Engineer: What stands out at this site on RimM, the ribosome maturation factor of a Chloroflexota bacterium, is a tryptophan: large, flat and aromatic. The binder is a 68-residue minibinder.
Target sequence: MGAAARRRGSSGTTEQPRAEVERLVVGRVRGVHGLRGAVRIEVLTDDPEKRFGPGAVLHPEGTTDHLTVTRAGPSSPGWLVRFAEIPDRDSAESLRDRYLEAEVPVQRGQAPDTYYWHELIGAKVLDRGGRLLGNVVDVYRAGGAEVYLVRGEPYGEFDLPGVRPIVESFDPMGSGIVVDTHALGLEERAAGQPMRKAHRRGRSTP
Starting binder: MKVKTRKMENGLIRITFLDDDYNELKVLEAKSESEAFDIVREHGADTKEASKNFWLENGFGYKVTLAE

Predicted complex (target, then binder):
């Protein structure tokens, strides 16, 4: 005989449903266009067709107001967007200069080719021969690509652009990231320069 | 000039401006994404790159693949 073990569904609404959704800026209203409430938006997302697509719901920064996109399209400069809640120019003027946010579900990397920033930290970086050059300590975007900051020896700290001519194999959570040190110029830098580091820039010698 | 943004655990956003060799030139803080975009714009840096950093950093699954 067993008393049925009690599993309490401890749930109910918790006070953290918002922790699973983030509000991210997707644009800024720069002006009003026409008499039917269209606004010109400076695009601050890399997927405006998704974020401003019909049916998308946006929020003026700092508010719980909903703006539901009814029509949108590129129109230099930026995008023209109309919202169901903004029927005329007077209403649209209230949006001028406001940042608009989208609610985006926070998801862990579920697709095979999808990685979160924290999953990339610590990845091994190796040369073609399998020598460990270091580990990824930061990831960011600059110059049109993801850039991996790598720290280790023999080259110290260096930035690794995530581009095919330089990266030969990309398995960051498994066997690592294999790079062409010649394509990066690391062997020339090691031969002709002190170990590269941010600290060298922090101290100028007279 | 390059820019990197990172949301910190205290809710502030660290904005780091970098030179072409990835050295830190200046570090500022913002209380919101909108303030961060204003700061990035004021310094002549790329607001679209700042946007991509926010999406990469804030837990949205960003597809990171080898670029051509």
């Amino acid at each position: 005989m067993g008393a049925a073990a009690r599993r309490r569904g401890s749930s109910g609404t918790t006070e953290q449903p918002r922790a699973e959704v983030e509000r991210l800026v997707v644009g800024r209203v720069r002006g009003v266009h026409g008499l039917r409430g269209a606004v010109r938006i400076e695009v601050l997302t890399d997927d405006p067709e998704k974020r401003f697509g019909p049916g998308a719901v946006l929020h003026p920064e700092g508010t719980t107001d909903h703006l539901t996109v009814t029509r949108a399209g590129p129109s230099s400069p930026g995008w023209l967007v109309r919202f169901a809640e903004i029927p005329d120019r007077d209403s649209a003027e209230s949006l001028r200069d406001r940042y608009l946010e989208a609610e985006v579900p926070v998801q862990r990397g579920q697709a095979p080719d999808t990685y979160y920033w924290h999953e990339l930290i610590g990845a091994k970086v190796l040369d073609r021969g399998g020598r460990l050059l270091g580990n990824v300590v930061d990831v960011y975007r600059a110059g049109g690509a993801e850039v991996y900051l790598v720290r280790g020896e023999p080259y110290g700290e260096f930035d690794l652009p995530g581009v095919r001519p330089i990266v030969e194999s990309f398995d960051p959570m498994g066997s690592g990231i294999v790079v062409d040190t010649h394509a990066l110029g690391l062997e020339e830098r090691a031969a002709g320069q002190p170990m590269r580091k941010a600290h060298r820039r922090g101290r100028s010698t007279p | 000039m390059k820019v990197k943004t990172r949301k910190m655990e205290n809710g502030l956003i660290r904005i780091t401006f970098l030179d072409d060799d990835y050295n830190e030139l200046k570090v500022l803080e913002a209380k919101s994404e909108s303030e961060a975009f204003d700061i990035v714009r004021e310094h002549g840096a790329d607001t679209k790159e700042a946007s991509k950093n926010f999406w990469l950093e804030n837990g949205f699954g960003y597809k990171v693949t080898l670029a051509e």
That tryptophan is the target's Trp117. What supports the claims about binding around it?

Analyst: Computation alone. The structures and every stated effect on binding come from a prediction model, not a laboratory test, so real binding remains unknown. The starting design has no dependable placement on the target.

Engineer: Might the mutant with Asp21 to Val, Tyr22 to Phe, Glu33 to Pro and Thr65 to Asn be expected to bind more poorly?

Analyst: Yes, poorer binding is predicted, so the start remains the working design. Positions 21 and 22 are in a loop, 33 in the first helix and 65 in the last strand. Neither version is placed reliably, so no contacts explain the drop. Proline often disrupts helices, which may contribute.

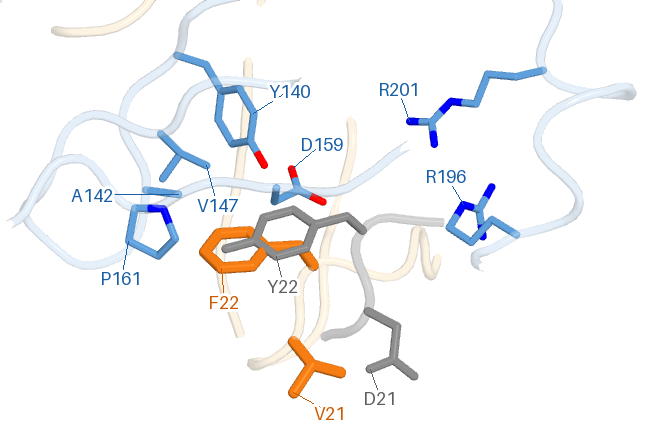
Tyr22 to Phe and Asp21 to Val, old side chains gray and new ones orange, with target residues including Tyr140, Val147 and Pro161 in blue. Here and below, any dashes link polar atoms that lie close in one sampled model; the text goes by what most predictions agree on, which may be fewer bonds.

Engineer: Next in the panel are Glu33 to Asn, Phe37 to Trp and Asp38 to Asn in the first helix, plus Ala67 to Val in the C-terminal loop. Do they make the binder stick better?

Analyst: No, binding is predicted to get worse, and the start stays. Again there is no trustworthy pose before or after, so the contacts cannot say which mutation matters.

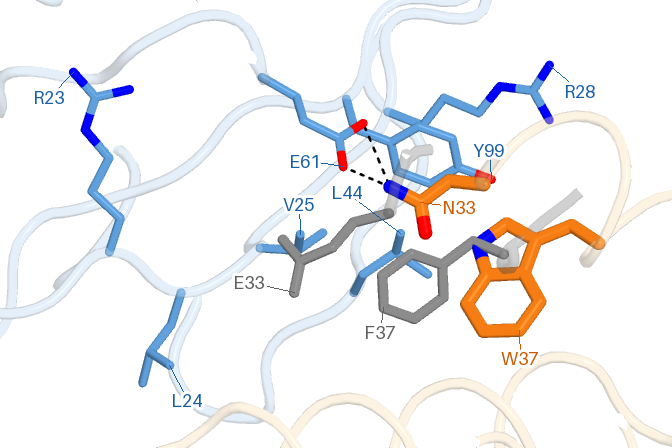
Glu33 to Asn and Phe37 to Trp, with target residues including Arg23, Val25, Leu44 and Tyr99.

Engineer: I'm thinking about Glu33 to Gln, Trp55 to Gln and Leu56 to Ser in the fourth strand, and Phe60 to Asn in the loop after it. Worth it?

Analyst: Probably, yes: a gain is predicted, and this mutant becomes the working design. Contacts can now be read. Gln33's side chain hydrogen-bonds to the backbone of the target's Arg23 and Val25 and rests against Val25. Gln55 lies against Leu24, Ser56 bonds to Tyr116 through its own backbone, and Asn60 makes only slight contact with Arg51 and Tyr116. A neutral amide plausibly suits the exposed backbone at 33, but the four mutations came together.

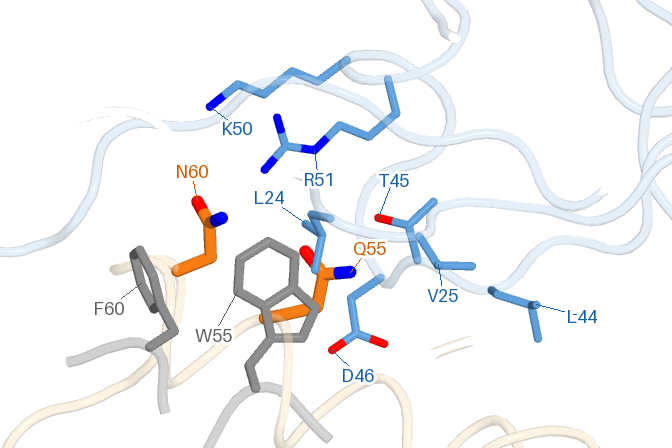
Trp55 to Gln and Phe60 to Asn, with target residues including Leu24, Val25, Leu44 and Arg51.

Engineer: Where does the mutant with Glu57 to Phe, Tyr62 to Phe, Ala67 to Ser and Glu68 to Tyr, all in loops, land relative to the working design?

Analyst: Below it, by prediction, so it is dropped. Before, Tyr62 pairs backbone to backbone with the target's Trp117, packs against Trp117 and Pro206, and hydrogen-bonds to Arg141 and Glu146. Ala67 pairs through its backbone with Gly162 and Arg164. Glu57 lightly meets Gln107 and His118, and Glu68 lightly meets Val163 and Arg164. Afterwards the placement is unreliable. Phenylalanine lacks tyrosine's hydroxyl, so losing the polar contacts at 62 may be part of the cause.

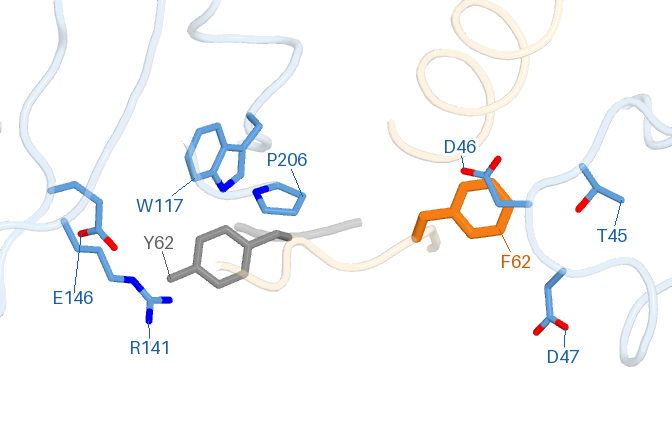
Tyr62 to Phe, the mutant laid onto the earlier pose, with target residues including Trp117, Arg141, Glu146 and Pro206.

Engineer: Might Tyr22 to Phe, Asp38 to Arg, Phe54 to Leu and Ala67 to Met together be expected to weaken binding?

Analyst: Yes, weaker binding is expected, and the working design stands. In it, Tyr22 packs against the target's Ile121 and Val137, Asp38 in the first helix hydrogen-bonds to Tyr99, Phe54 in the fourth strand just reaches Leu24, and Ala67 keeps its backbone pairing with Gly162 and Arg164. The mutant has no dependable pose. Arginine at 38 reverses the charge in a site that includes the target's Arg28 and Arg30, a possible reason.

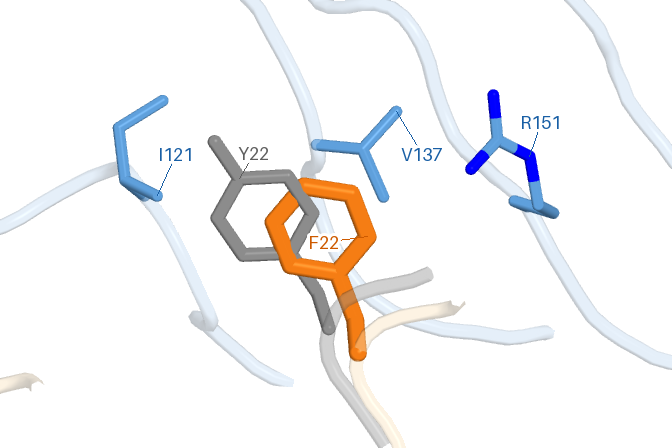
Tyr22 to Phe, the mutant laid onto the earlier pose, with the target's Ile121, Val137 and Arg151.

Engineer: Another from the panel: Thr47 to Pro and Ser51 to Met in the second helix, Phe54 to Tyr, and Ala67 to Leu. Does binding improve?

Analyst: Yes, the model predicts improvement, and this mutant is carried forward. Pro47 keeps slight contact with the target's Glu42 and Leu44, while Met51 loses Ser51's contact with Leu44. Tyr54 now packs against Leu24. Leu67 retains the backbone pairing and adds contact with Ala145 and Val163. Elsewhere, Gln33 reaches Leu24 and Lys48 reaches Leu44, though Glu49 now sits near the like-charged Asp46. Added greasy contact may help, but no single mutation can be credited.

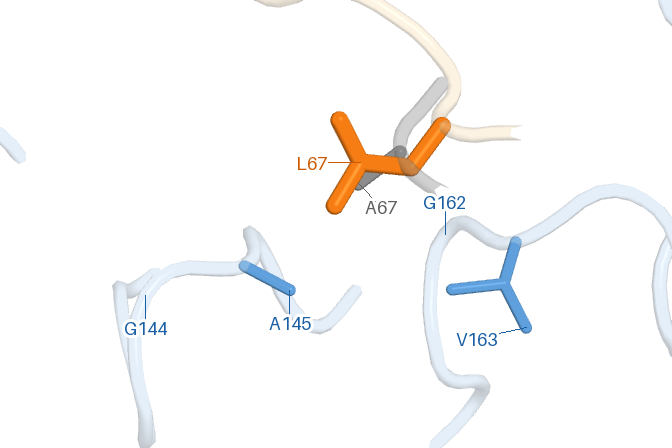
Ala67 to Leu, with the target's Gly144, Ala145, Gly162 and Val163.

Engineer: What about Phe37 to Gln, Lys48 to Thr and Ser56 to Phe? Worth trying?

Analyst: Not for binding; no real change is predicted, and the working design stays. Phe37 packs against the target's Val25, Leu44 and Tyr99, whereas Gln37 meets Trp117. Lys48 gives up its contact with Leu44 and its salt bridge to Asp46, and Thr48 replaces neither. Ser56 packs against Tyr116, but Phe56 only grazes His118. The binder adopts a different pose, and the contacts don't show what offsets these losses.

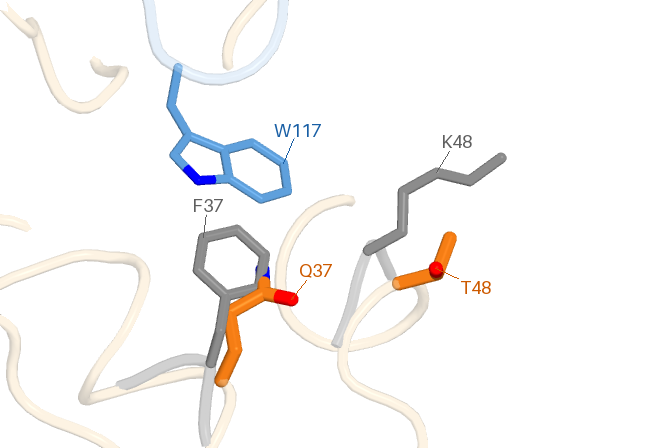
Phe37 to Gln and Lys48 to Thr, the old binder laid onto the new pose, with the target's Trp117.

Engineer: And the mutant with Ser34 to Trp, Lys48 to Val, Gly59 to Lys and Leu67 to Gln: above or below the working design?

Analyst: Far below it, according to the model, so it is not kept. Ser34, in the first helix, hydrogen-bonds to the target's Glu61 through both backbone and side chain and packs against Tyr99. Lys48 and Leu67 hold the contacts already described, while Gly59, in a loop, has none. All dependable contact disappears. Tryptophan is much larger than serine and may not fit at 34, though that is unisolated.

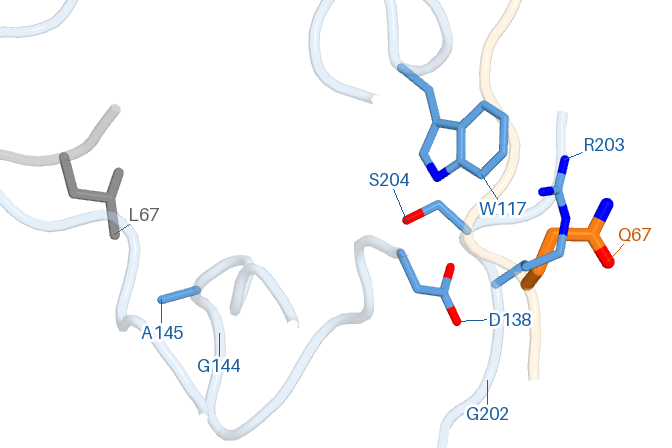
Leu67 to Gln, the mutant laid onto the earlier pose, with target residues including Trp117, Asp138, Ala145 and Arg203.

Engineer: Might Gln33 to Met, Glu49 to Val, Asn60 to Arg and Glu68 to Leu leave a poorer binder?

Analyst: Yes, a much poorer one is predicted, and the working design is unchanged. Gln33 bonds to the backbone of the target's Arg23 and Val25 and packs against Leu24 and Val25. Asn60 only skims His118. Glu49 and Glu68 sit near the like-charged Asp46 and Asp113, so removing their charges might have helped, yet no reliable pose survives. Methionine cannot replace glutamine's hydrogen bonds, a likely contributor.

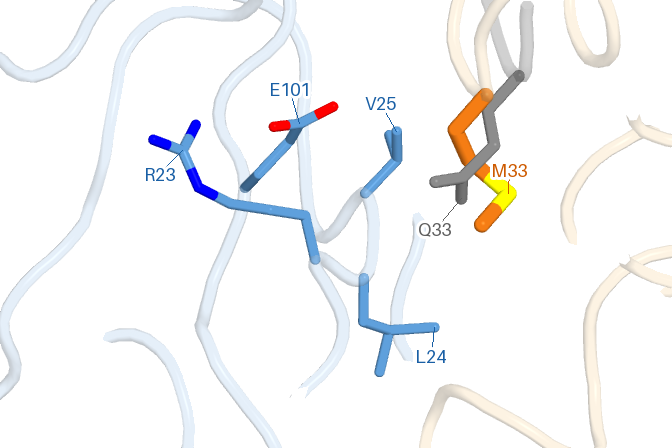
Gln33 to Met, with the target's Arg23, Leu24, Val25 and Glu101.

Engineer: Lys4 to Ser and Arg6 to Glu in the first strand, with Phe37 to Ile: does that trio make the binder stick better?

Analyst: No, predicted binding stays roughly level, and the trio is not adopted. Lys4 loses a faint contact with the target's Ile121, and Arg6 loses its packing on Met173. Ile37 keeps Val25 and Tyr99 but not Leu44. The pose shifts, costing Lys52's salt bridge to Asp46 and Gln55's bond to the backbone of Val25, while Glu49 escapes its like-charged neighbour. Isoleucine is still hydrophobic, which may explain the tolerance at 37.

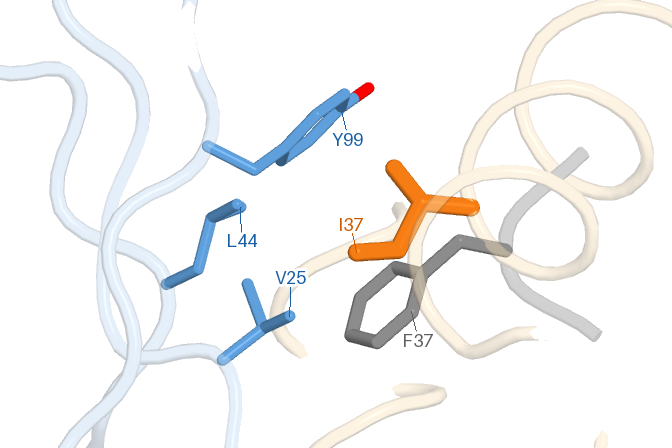
Phe37 to Ile, with the target's Val25, Leu44 and Tyr99.

Engineer: Now Thr5 to Met in the first strand, Lys48 to Arg, and Thr65 to Ser. Worth it for binding?

Analyst: Probably, as a gain is predicted, and this becomes the working design. Residue 5 touches nothing on the target either way. Arg48 trades the contacts with Leu44 and Asp46 for a hydrogen bond to the backbone of Val43. Ser65 keeps the bond to Thr114, plausibly because it retains a hydroxyl. Arg6 gains a bond to His118, and Met51 packs against Leu44 and Thr45. Gln33 loses its bond to Arg23's backbone, and Lys52 its salt bridge to Asp46, so the contacts don't single out a cause.

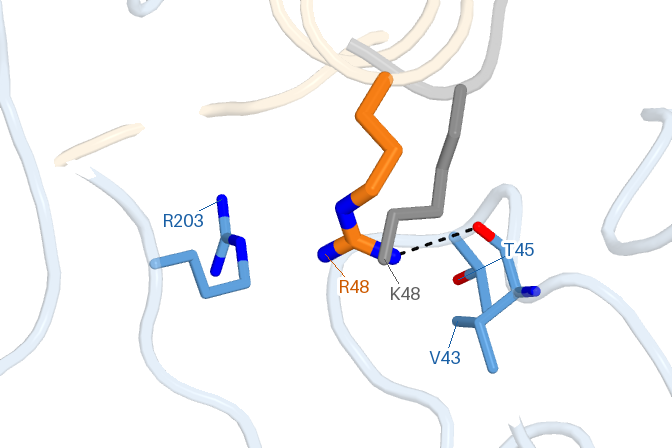
Lys48 to Arg, the old binder laid onto the new pose, with the target's Val43, Thr45 and Arg203.

Engineer: Where does Tyr22 to His, Phe37 to Leu, Asn60 to Arg and Gly61 to Leu put the binder?

Analyst: On par with the working design, by prediction, so nothing is carried forward. His22 loses a weak touch on the target's Ile121, and Leu37 keeps Val25 and Tyr99 but not Leu44. Asn60 bonds to Glu22 and the backbone of Pro105 and packs on Glu22 and Leu24; Arg60 only brushes Tyr115, Tyr116 and Trp117. Leu61 packs against Gln107, Thr114 and Tyr116, where Gly61 barely met Tyr116. The pose shifts, and Leu61's added bulk may offset what Asn60 gave.

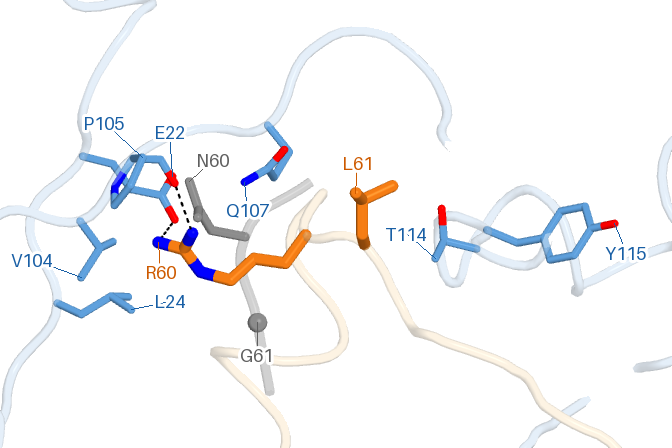
Asn60 to Arg and Gly61 to Leu, the old binder laid onto the new pose, with target residues including Glu22, Pro105, Gln107 and Tyr115.

Engineer: Might Lys7 to Arg, Phe37 to Leu, Pro47 to Phe and Tyr62 to Asp be expected to hurt binding?

Analyst: Yes, badly, by prediction; the working design stays. Arg7, in the first strand, keeps a slight contact with the target's Glu22, and Phe47 packs more fully on Glu42 and Leu44. Leu37 retains only Tyr99. Asp62 keeps the backbone pairing with Trp117 but loses Tyr62's packing on Trp117 and Asp46. As the pose shifts, Asp38 loses a salt bridge to Arg28 and Arg41 a bond to Tyr99. A small, charged aspartate is a poor substitute for an aromatic ring beside Trp117, a plausible but unisolated cause.

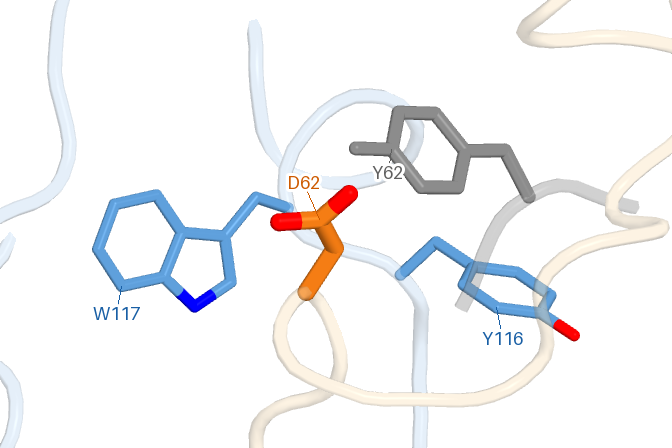
Tyr62 to Asp, the old binder laid onto the new pose, with the target's Tyr116 and Trp117.

Engineer: Next, a pair of loop mutations: Asn58 to Asp and Leu67 to Ala. Does the binder stick better?

Analyst: Yes, better binding is predicted, and the pair joins the working design. Asn58 bonds to the target's Glu22, packs on Glu22 and Val106, and pairs through its backbone with Gln107. Asp58 keeps Val106 and forms a salt bridge with Arg108. Ala67 drops the contacts with Ala145 and Val163 but keeps the backbone pairing. The new charge pair is the likelier source of the gain, though the two mutations were not separated.

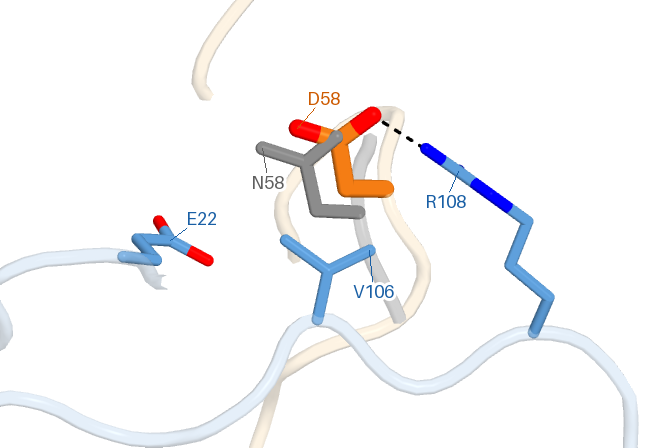
Asn58 to Asp, with the target's Glu22, Val106 and Arg108.

Engineer: I'm also considering Asp38 to Ser, Arg41 to Tyr, Ser56 to His and Tyr62 to His. Worth it?

Analyst: Probably not; binding is predicted to fall sharply, and the mutant is rejected. Asp38 has a salt bridge to the target's Arg28 and both bonds to and packs on Tyr99; Ser38 barely meets Tyr99. Arg41 loses its salt bridge to Glu42, though Tyr41 bonds to Glu42 and Arg30. Ser56 gives up a bond to Glu22, and His56 makes only light contacts. His62 still pairs with and packs on Trp117 but loses Asp46. Lys52 also loses Asp138 and Trp117. Lost charge pairing may explain much of the fall.

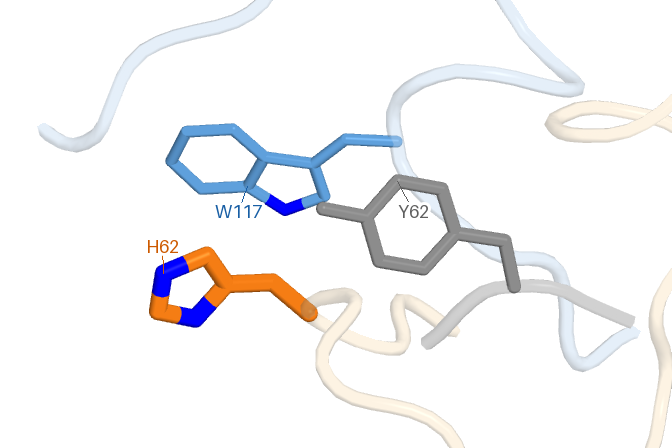
Tyr62 to His, the old binder laid onto the new pose, with the target's Trp117.

Engineer: So which design finishes on top?

Analyst: The one that took in Asn58 to Asp and Leu67 to Ala. It is predicted to bind far better than the start, with a confidently modelled interface.
Final binder: MKVKMRKMENGLIRITFLDDDYNELKVLEAKSQSEAFDIVREHGADPREAMKNYQSEDGNGYKVSLAE

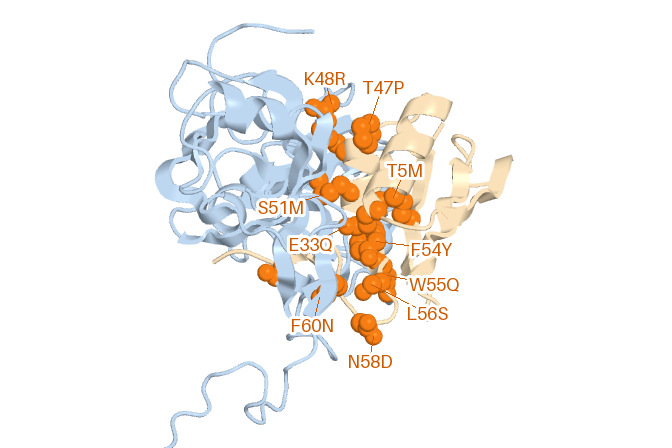
The whole final complex, target pale blue and binder pale orange, with side chains that differ from the start as orange spheres.

Engineer: What does this target want from a binder?

Analyst: The predictions favor a first helix with a neutral amide at 33 for the backbone of the target's Val25, a small residue at 34 beside Glu61 and Tyr99, and an acid at 38 for Arg28 and Tyr99. Position 37 is more forgiving: Phe37 packs well, but Gln, Ile and Leu each appear in a mutant that holds level. In the second helix, Lys52 serves Asp138 and Trp117. Beyond it, Asp58 pairs with Arg108, and Tyr62 lies against Trp117. Phe, Asp and His at 62 all appear in losing mutants, always in company. At 67, backbone pairing with Gly162 and Arg164 seems to matter more than side-chain size, since both Leu and Ala appear in gains. The things to avoid are bulk at 34, reversed or lost charge at 38, and loss of the tyrosine at 62. Because mutations were grouped, these are leanings rather than proofs.